# An antibody Fv against a clostridial helix-turn-helix regulator

The starting design is an antibody Fv whose heavy chain (HC) and light chain (LC) sit against a helix-turn-helix transcriptional regulator from Clostridium cochlearium. Every structure and binding outcome here is a computed prediction, with nothing measured.

Target: MLSQEKMKFLRILHGISQKELAKEIGCTRNHISMVENRNNVCTEDFYNKYIKAIYKISSAKNEVIEDKVAEVQTELKNIKNK

Starting design: VH: EVQLVESGGGLIQPGGSLRLSCAASGLLIRYNFMSWVRQAPGKGLEWVSVIVGGGPPNYADSVKGRFTISRDNSKNTLYLQMNSLRAEDTAVYYCARYGISDSSWGQGTLVTVSS VL: DIQMTQSPSSLSASVGDRVTITCQASQDMSYFFNWYQQKPGKAPKLLIYDTSNLKTGVPSRFSGSGSGTDFTFTISSLQPEDIATYYCQQLTPKRITFGQGTRLEIK

Modelled complex:
Amino acid sequence: MLSQEKMKFLRILHGISQKELAKEIGCTRNHISMVENRNNVCTEDFYNKYIKAIYKISSAKNEVIEDKVAEVQTELKNIKNK
Amino acid sequence: EVQLVESGGGLIQPGGSLRLSCAASGLLIRYNFMSWVRQAPGKGLEWVSVIVGGGPPNYADSVKGRFTISRDNSKNTLYLQMNSLRAEDTAVYYCARYGISDSSWGQGTLVTVSS
Amino acid sequence: DIQMTQSPSSLSASVGDRVTITCQASQDMSYFFNWYQQKPGKAPKLLIYDTSNLKTGVPSRFSGSGSGTDFTFTISSLQPEDIATYYCQQLTPKRITFGQGTRLEIK
């Protein structure tokens, strides 16, 4: 398991806000903050949800740009940004 | 497949300005940990600047106040504005994206600062 | 600021030799520590991420270890294609720091 500091950096590396992550996991943004700052324990179950949510959100963001790149010759200005 | 393509390098006199571009495909610049890294001829890698969505940019001390990293999300392009150029800024400039288990790099663009 | 001191700055070894490169960070930032290979005229390539993990497709003769401020990169049996310059890197939210590099040559 990554340390709680590395978990926080993994979220930052993928450009994901605490609010986005909390929504995907089904918890509060404050709960994310408390775990990331070692103010609450990180259970193995929560860790697995955290990592899964990071990669799910990151993958979804990349799918949006790839769909727009497939249309690239016609609609560059319409690329969706999240 | 992630591709990063740098452009905008060239020959410039000391004190001049130059803007580098990095066009990205296969990822959104907006959501990624993006950087500029330079390498003077025959020398090692030197980090220049970094930006990630939602956070402020950060710079190496050697370029603070002279260089500005920015992005245009509608063009999916990263920029490096270089002002007050000095001979020691002569280098190949790479655009790079970092994940935890991989990284993506462009081919580099050469900036030469000489009288 | 964090300094990364890499040793040696160059070395010469024979095919089949065990090669060891060390890197010392001036401070433990509790973040990711990586190793890169760069061949002349090419962009750097990630070999090892988070101290000891091989990137997909990297030969098993490459390995990494360490903790805190002291990190080691090893090639267990040097091959001709391993001629390159090797860099350690610390990856943090605000800064990316490279060692000065180790140039590896074949005797």

Numbering is sequential along each chain, and residues without HC or LC belong to the target. LC Y31, F32, L91 and P93 surround F9, while LC D50 forms a salt bridge with K6. HC F33 covers F9 and L13, HC V52 meets I12, and HC I100 meets L10. Farther along, HC Y31 lies against K61 and shares a backbone hydrogen bond with G15, and HC L28 rests on I65. Each trial mutates the best design so far, the incumbent.

## The light chain beside E5, K6 and F9

Do G to A at HC position 99 and S to T at LC position 30 leave predicted binding unchanged? No, it rises, and both mutations join the incumbent. In CDR-L1, threonine's extra methyl may help it settle against E5, which serine only grazed. In CDR-H3, alanine skims L13 as glycine did. HC I100 gains contact with L13 while LC F32 loses it. Neither mutation can be credited alone.

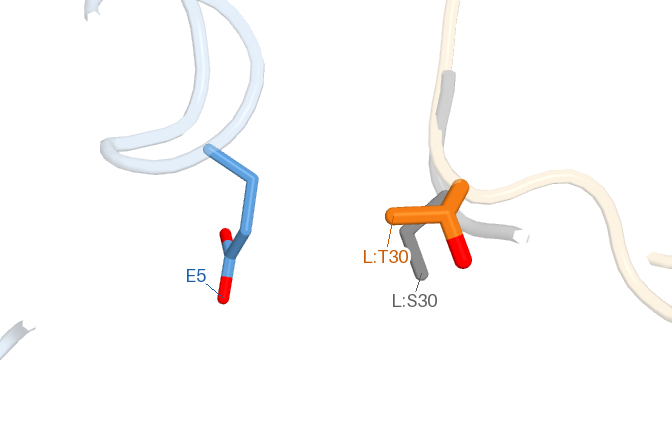
S to T at LC position 30 beside target E5, with the old side chain gray, the new one orange and target residues blue. In every panel, a dashed line is a polar contact in that particular model; the discussion ignores those that don't recur across predictions.

In which direction do T to W at LC position 30 and Y to Q at LC position 31 push modelled binding? Downward. Tryptophan reaches E5, K6 and F9, but glutamine merely brushes K6 where tyrosine lay against E5 and F9. HC I100 also leaves L13. A ring added next door apparently does not replace the one removed.

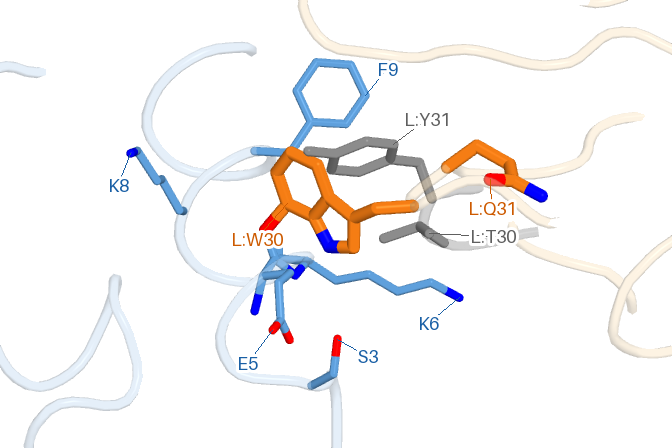
T to W at LC position 30 and Y to Q at LC position 31, with target E5, K6 and F9.

How would you describe the predicted impact of S to G at HC position 101 with F to V at LC position 32? Negative, most likely. The serine had no lasting target contact, whereas the phenylalanine pressed against K6 and F9. Valine may be too short for that job, but the variant cannot be placed reliably.

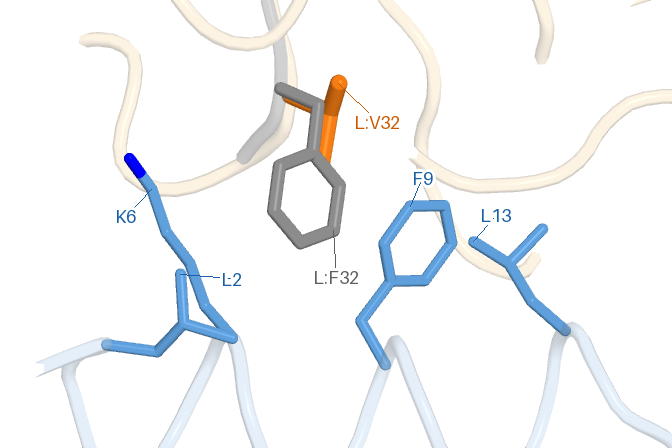
F to V at LC position 32, with target K6, F9 and L13.

True or false: G to Y at HC position 26 with F to G at LC position 32 boosts predicted affinity. False; it falls sharply. The CDR-H1 glycine only grazed N62, while the LC mutation strips away the ring beside K6 and F9. That loss is a plausible cause, though the new binding geometry is uncertain.

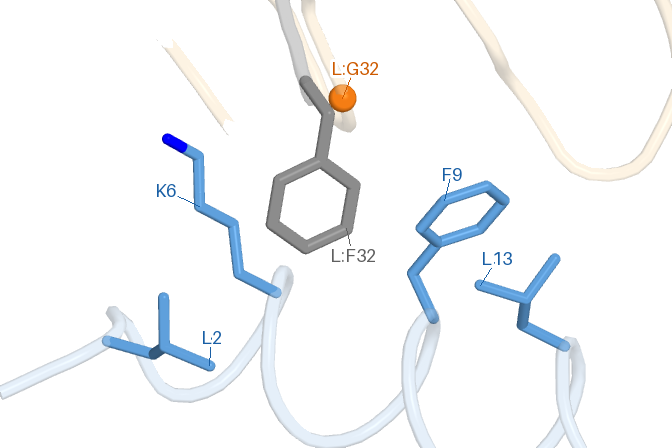
F to G at LC position 32, with target K6, F9 and L13.

## The heavy chain from L13 to I65

Can you tell me whether L to H at HC position 28 with R to P at HC position 97 improves or worsens computed binding? It worsens it greatly, leaving no trustworthy pose. The leucine rested on I65 and hydrogen-bonded to N62 through its backbone. The arginine made no persistent target contact, but proline there could distort the base of CDR-H3.

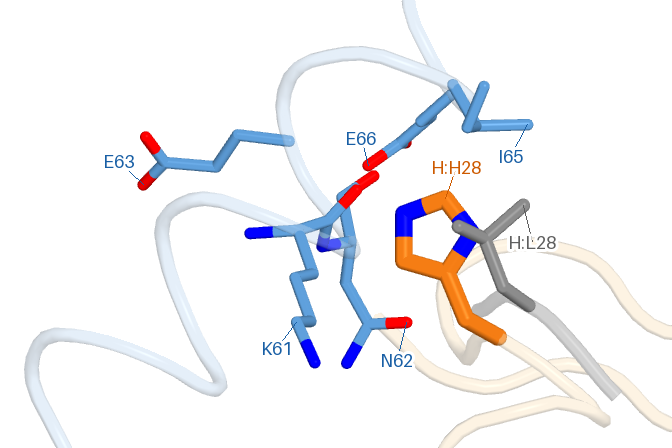
L to H at HC position 28, overlaid on the earlier pose near target N62 and I65.

Do F to Q at HC position 33 and Y to F at HC position 98 leave predicted binding unchanged? No, it drops steeply. HC F33 covered F9 and L13 and shared a backbone hydrogen bond with L13, which HC Y98 only skimmed. Polar glutamine probably suits this greasy patch poorly, but no dependable pose confirms it.

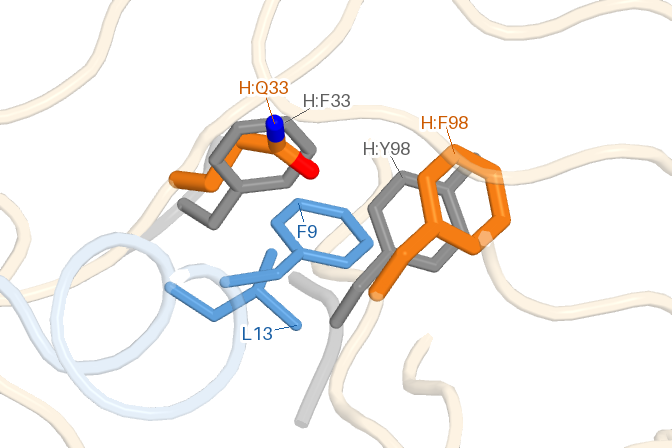
F to Q at HC position 33 and Y to F at HC position 98, with target F9 and L13.

Which way do N to Y at HC position 32 and V to F at HC position 52 move expected binding? Downward. The asparagine lightly touched L13 and N62, and the valine, in CDR-H2, fitted against I12. The larger rings may crowd the interface, although their placement is unresolved.

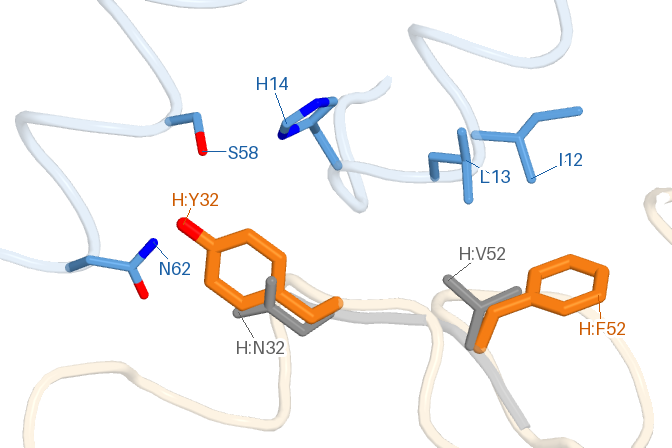
N to Y at HC position 32 and V to F at HC position 52, overlaid on the earlier pose near target I12, L13 and N62.

What is the predicted impact of L to R at HC position 28 with T to S at LC position 92? Positive, most likely, and both are carried forward. Arginine keeps the backbone bond to N62 and trades contact with I65 for a salt bridge with E63. Serine grazes F9 as threonine did, and HC I100 slips off L13. The charge pairing is an appealing explanation, but this trial does not isolate it.

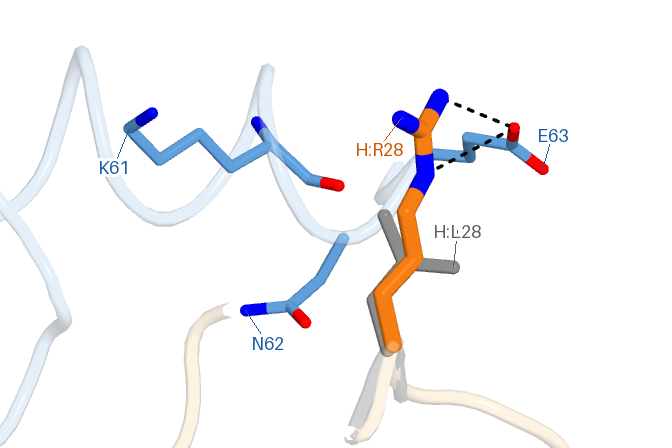
L to R at HC position 28 near target N62 and E63, with the old binder overlaid on the new pose.

True or false: N to S at HC position 32 raises modelled affinity. False; it stays about level, so the incumbent stands. Asparagine's hydrogen bond to N62 gives way to a faint contact with L13, suggesting that this bond contributes little.

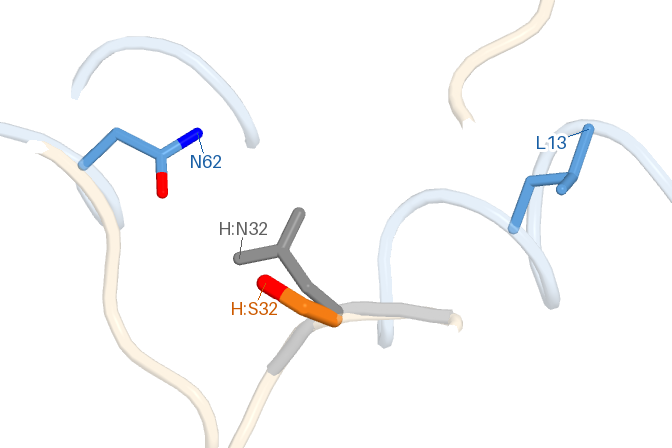
N to S at HC position 32, with target L13 and N62.

## The loops around L2, F9, L10 and I12

Does P to I at LC position 93 improve or worsen predicted binding? It worsens it. Isoleucine keeps proline's contact with F9 and adds I12, but LC Y31 loses both E5 and F9. Proline's rigidity may hold CDR-L3 in a shape that lets neighbouring residues fit.

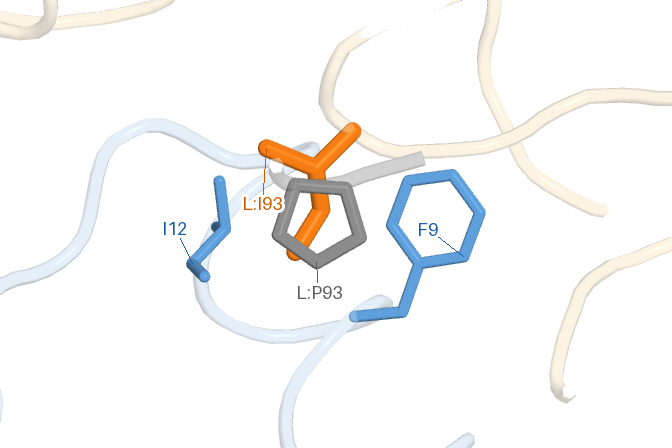
P to I at LC position 93, with target F9 and I12.

Does I to Y at HC position 100 leave computed binding unchanged? No, it climbs substantially, and this variant becomes the incumbent. Tyrosine meets L2 and L10 just as isoleucine did, and HC R28 gains contact with I65. A broad ring may cover the leucines more fully, though the contacts alone do not explain so large a gain.

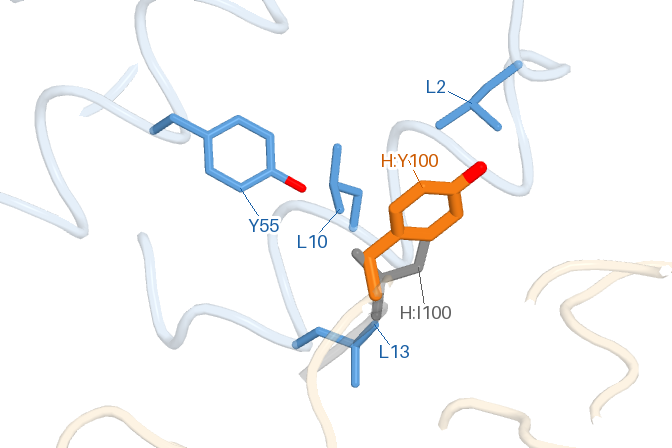
I to Y at HC position 100, with target L2, L10, L13 and Y55.

In which direction do Y to F at HC position 100 and Y to E at LC position 31 push predicted binding? Steeply downward. Phenylalanine retains L2 and L10, but glutamate gives up tyrosine's hold on E5 and F9, only brushing K6 and F9. An acid near E5 is the likelier culprit, although the missing HC hydroxyl could also matter.

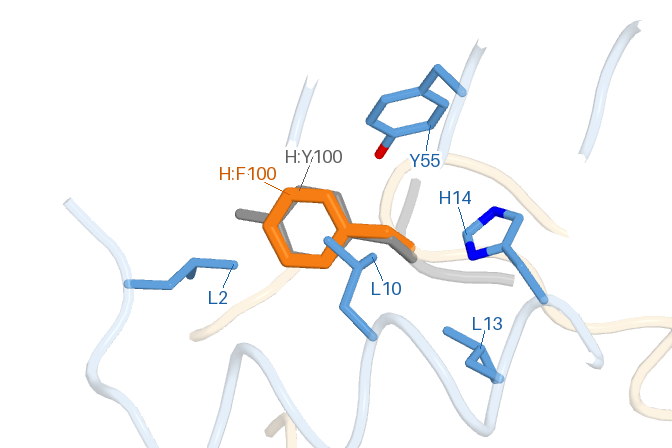
Y to F at HC position 100, with target L2, L10, L13, H14 and Y55.

How would you describe the modelled impact of F to I at LC position 32 with L to E at LC position 91? Strongly negative, most likely. The binder adopts a different pose, with isoleucine against K52 instead of K6, F9 and L13. Glutamate finds no lasting partner where leucine met F9. Shrinking one side chain and charging the other probably dismantles the hydrophobic cradle around F9.

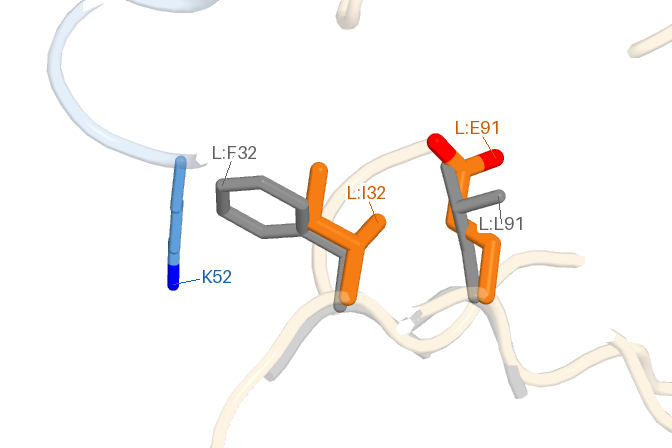
F to I at LC position 32 and L to E at LC position 91 near target K52, with the old binder overlaid on the new pose.

True or false: F to I at HC position 33 with P to L at LC position 93 strengthens predicted affinity. False; it falls a long way. Isoleucine keeps L13 but loses F9 and I12. Leucine holds F9 and adds I12, and LC F32 gains L10, yet HC V52 leaves I12 and LC Y31 leaves E5. Hydrophobicity seems insufficient without the right shape.

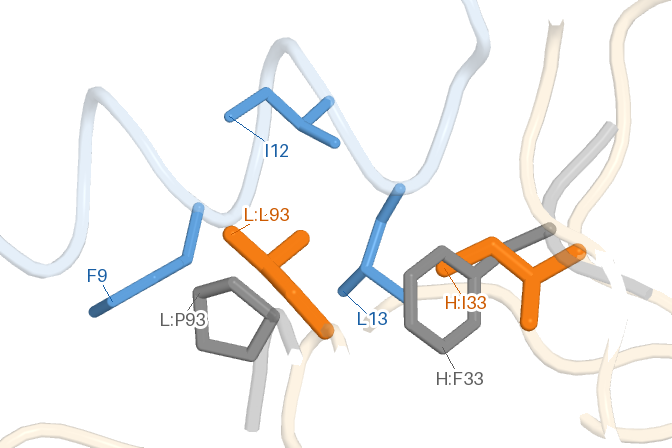
F to I at HC position 33 and P to L at LC position 93, with target F9, I12 and L13.

## The CDR-H1 and CDR-L1 loops

Can you tell me whether F to Y at HC position 33 helps or harms expected binding? Neither; it looks neutral, and the incumbent stays. Tyrosine still covers F9 and L13 but lets go of I12, while HC R28 loses I65. The ring appears to be what counts.

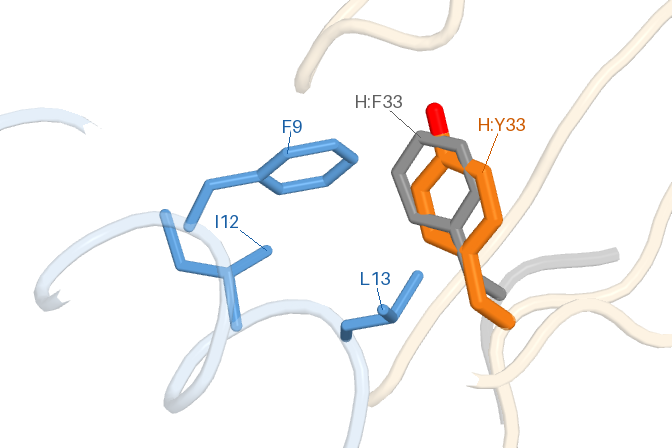
F to Y at HC position 33, with target F9, I12 and L13.

Does M to K at LC position 29 leave predicted binding unchanged? No, it declines. Neither residue holds a target contact, yet LC T30 loses E5, HC R28 loses I65, and HC Y31 loses its backbone bond to G15. Methionine may support CDR-L1 from within, a role that charged lysine would fill poorly.

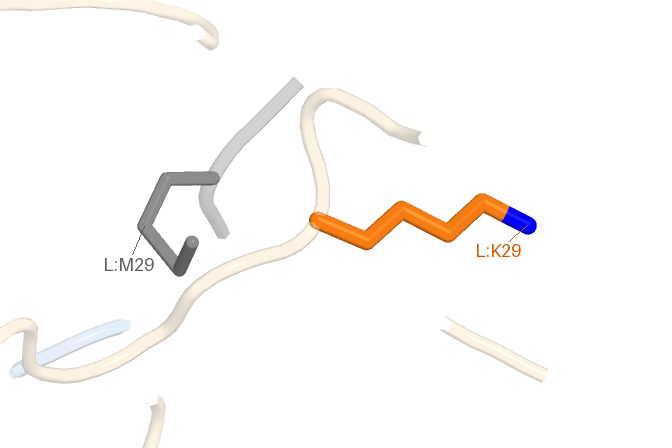
M to K at LC position 29, with the old binder overlaid on the new pose and no target residue close enough to draw.

## What this target wants

The best design carries HC R28, A99 and Y100 with LC T30 and S92. It is predicted to bind far better than the start, with a confidently modelled interface.

Final design: VH: EVQLVESGGGLIQPGGSLRLSCAASGLRIRYNFMSWVRQAPGKGLEWVSVIVGGGPPNYADSVKGRFTISRDNSKNTLYLQMNSLRAEDTAVYYCARYAYSDSSWGQGTLVTVSS VL: DIQMTQSPSSLSASVGDRVTITCQASQDMTYFFNWYQQKPGKAPKLLIYDTSNLKTGVPSRFSGSGSGTDFTFTISSLQPEDIATYYCQQLSPKRITFGQGTRLEIK

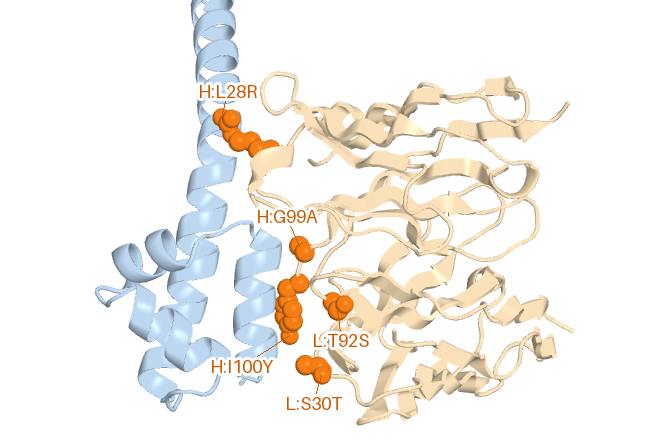
The final complex, with the target pale blue, the binder pale orange and side chains that differ from the start as orange spheres.

The predictions favor an aromatic, hydrophobic embrace of the helix bearing F9, L10, I12 and L13. They support tyrosine at HC position 100 against L2 and L10, the clearest single gain, and phenylalanine or tyrosine at HC position 33. Around F9 they favor keeping LC Y31, F32, L91 and P93, with compact HC V52 beside I12, though most of these were changed only in pairs.

At the edges, the favored design has LC T30 against E5, LC D50 paired with K6, and HC Y31 bonded to G15. HC R28 ends up against I65, so its salt bridge with E63 is not a constant feature. HC position 32 tolerates asparagine or serine.

The predictions discourage shrinking the rings around F9, putting acids beside it, replacing LC P93 with a larger aliphatic residue, and swapping LC M29 for lysine. Extra contacts are a poor bargain when neighbouring residues lose theirs.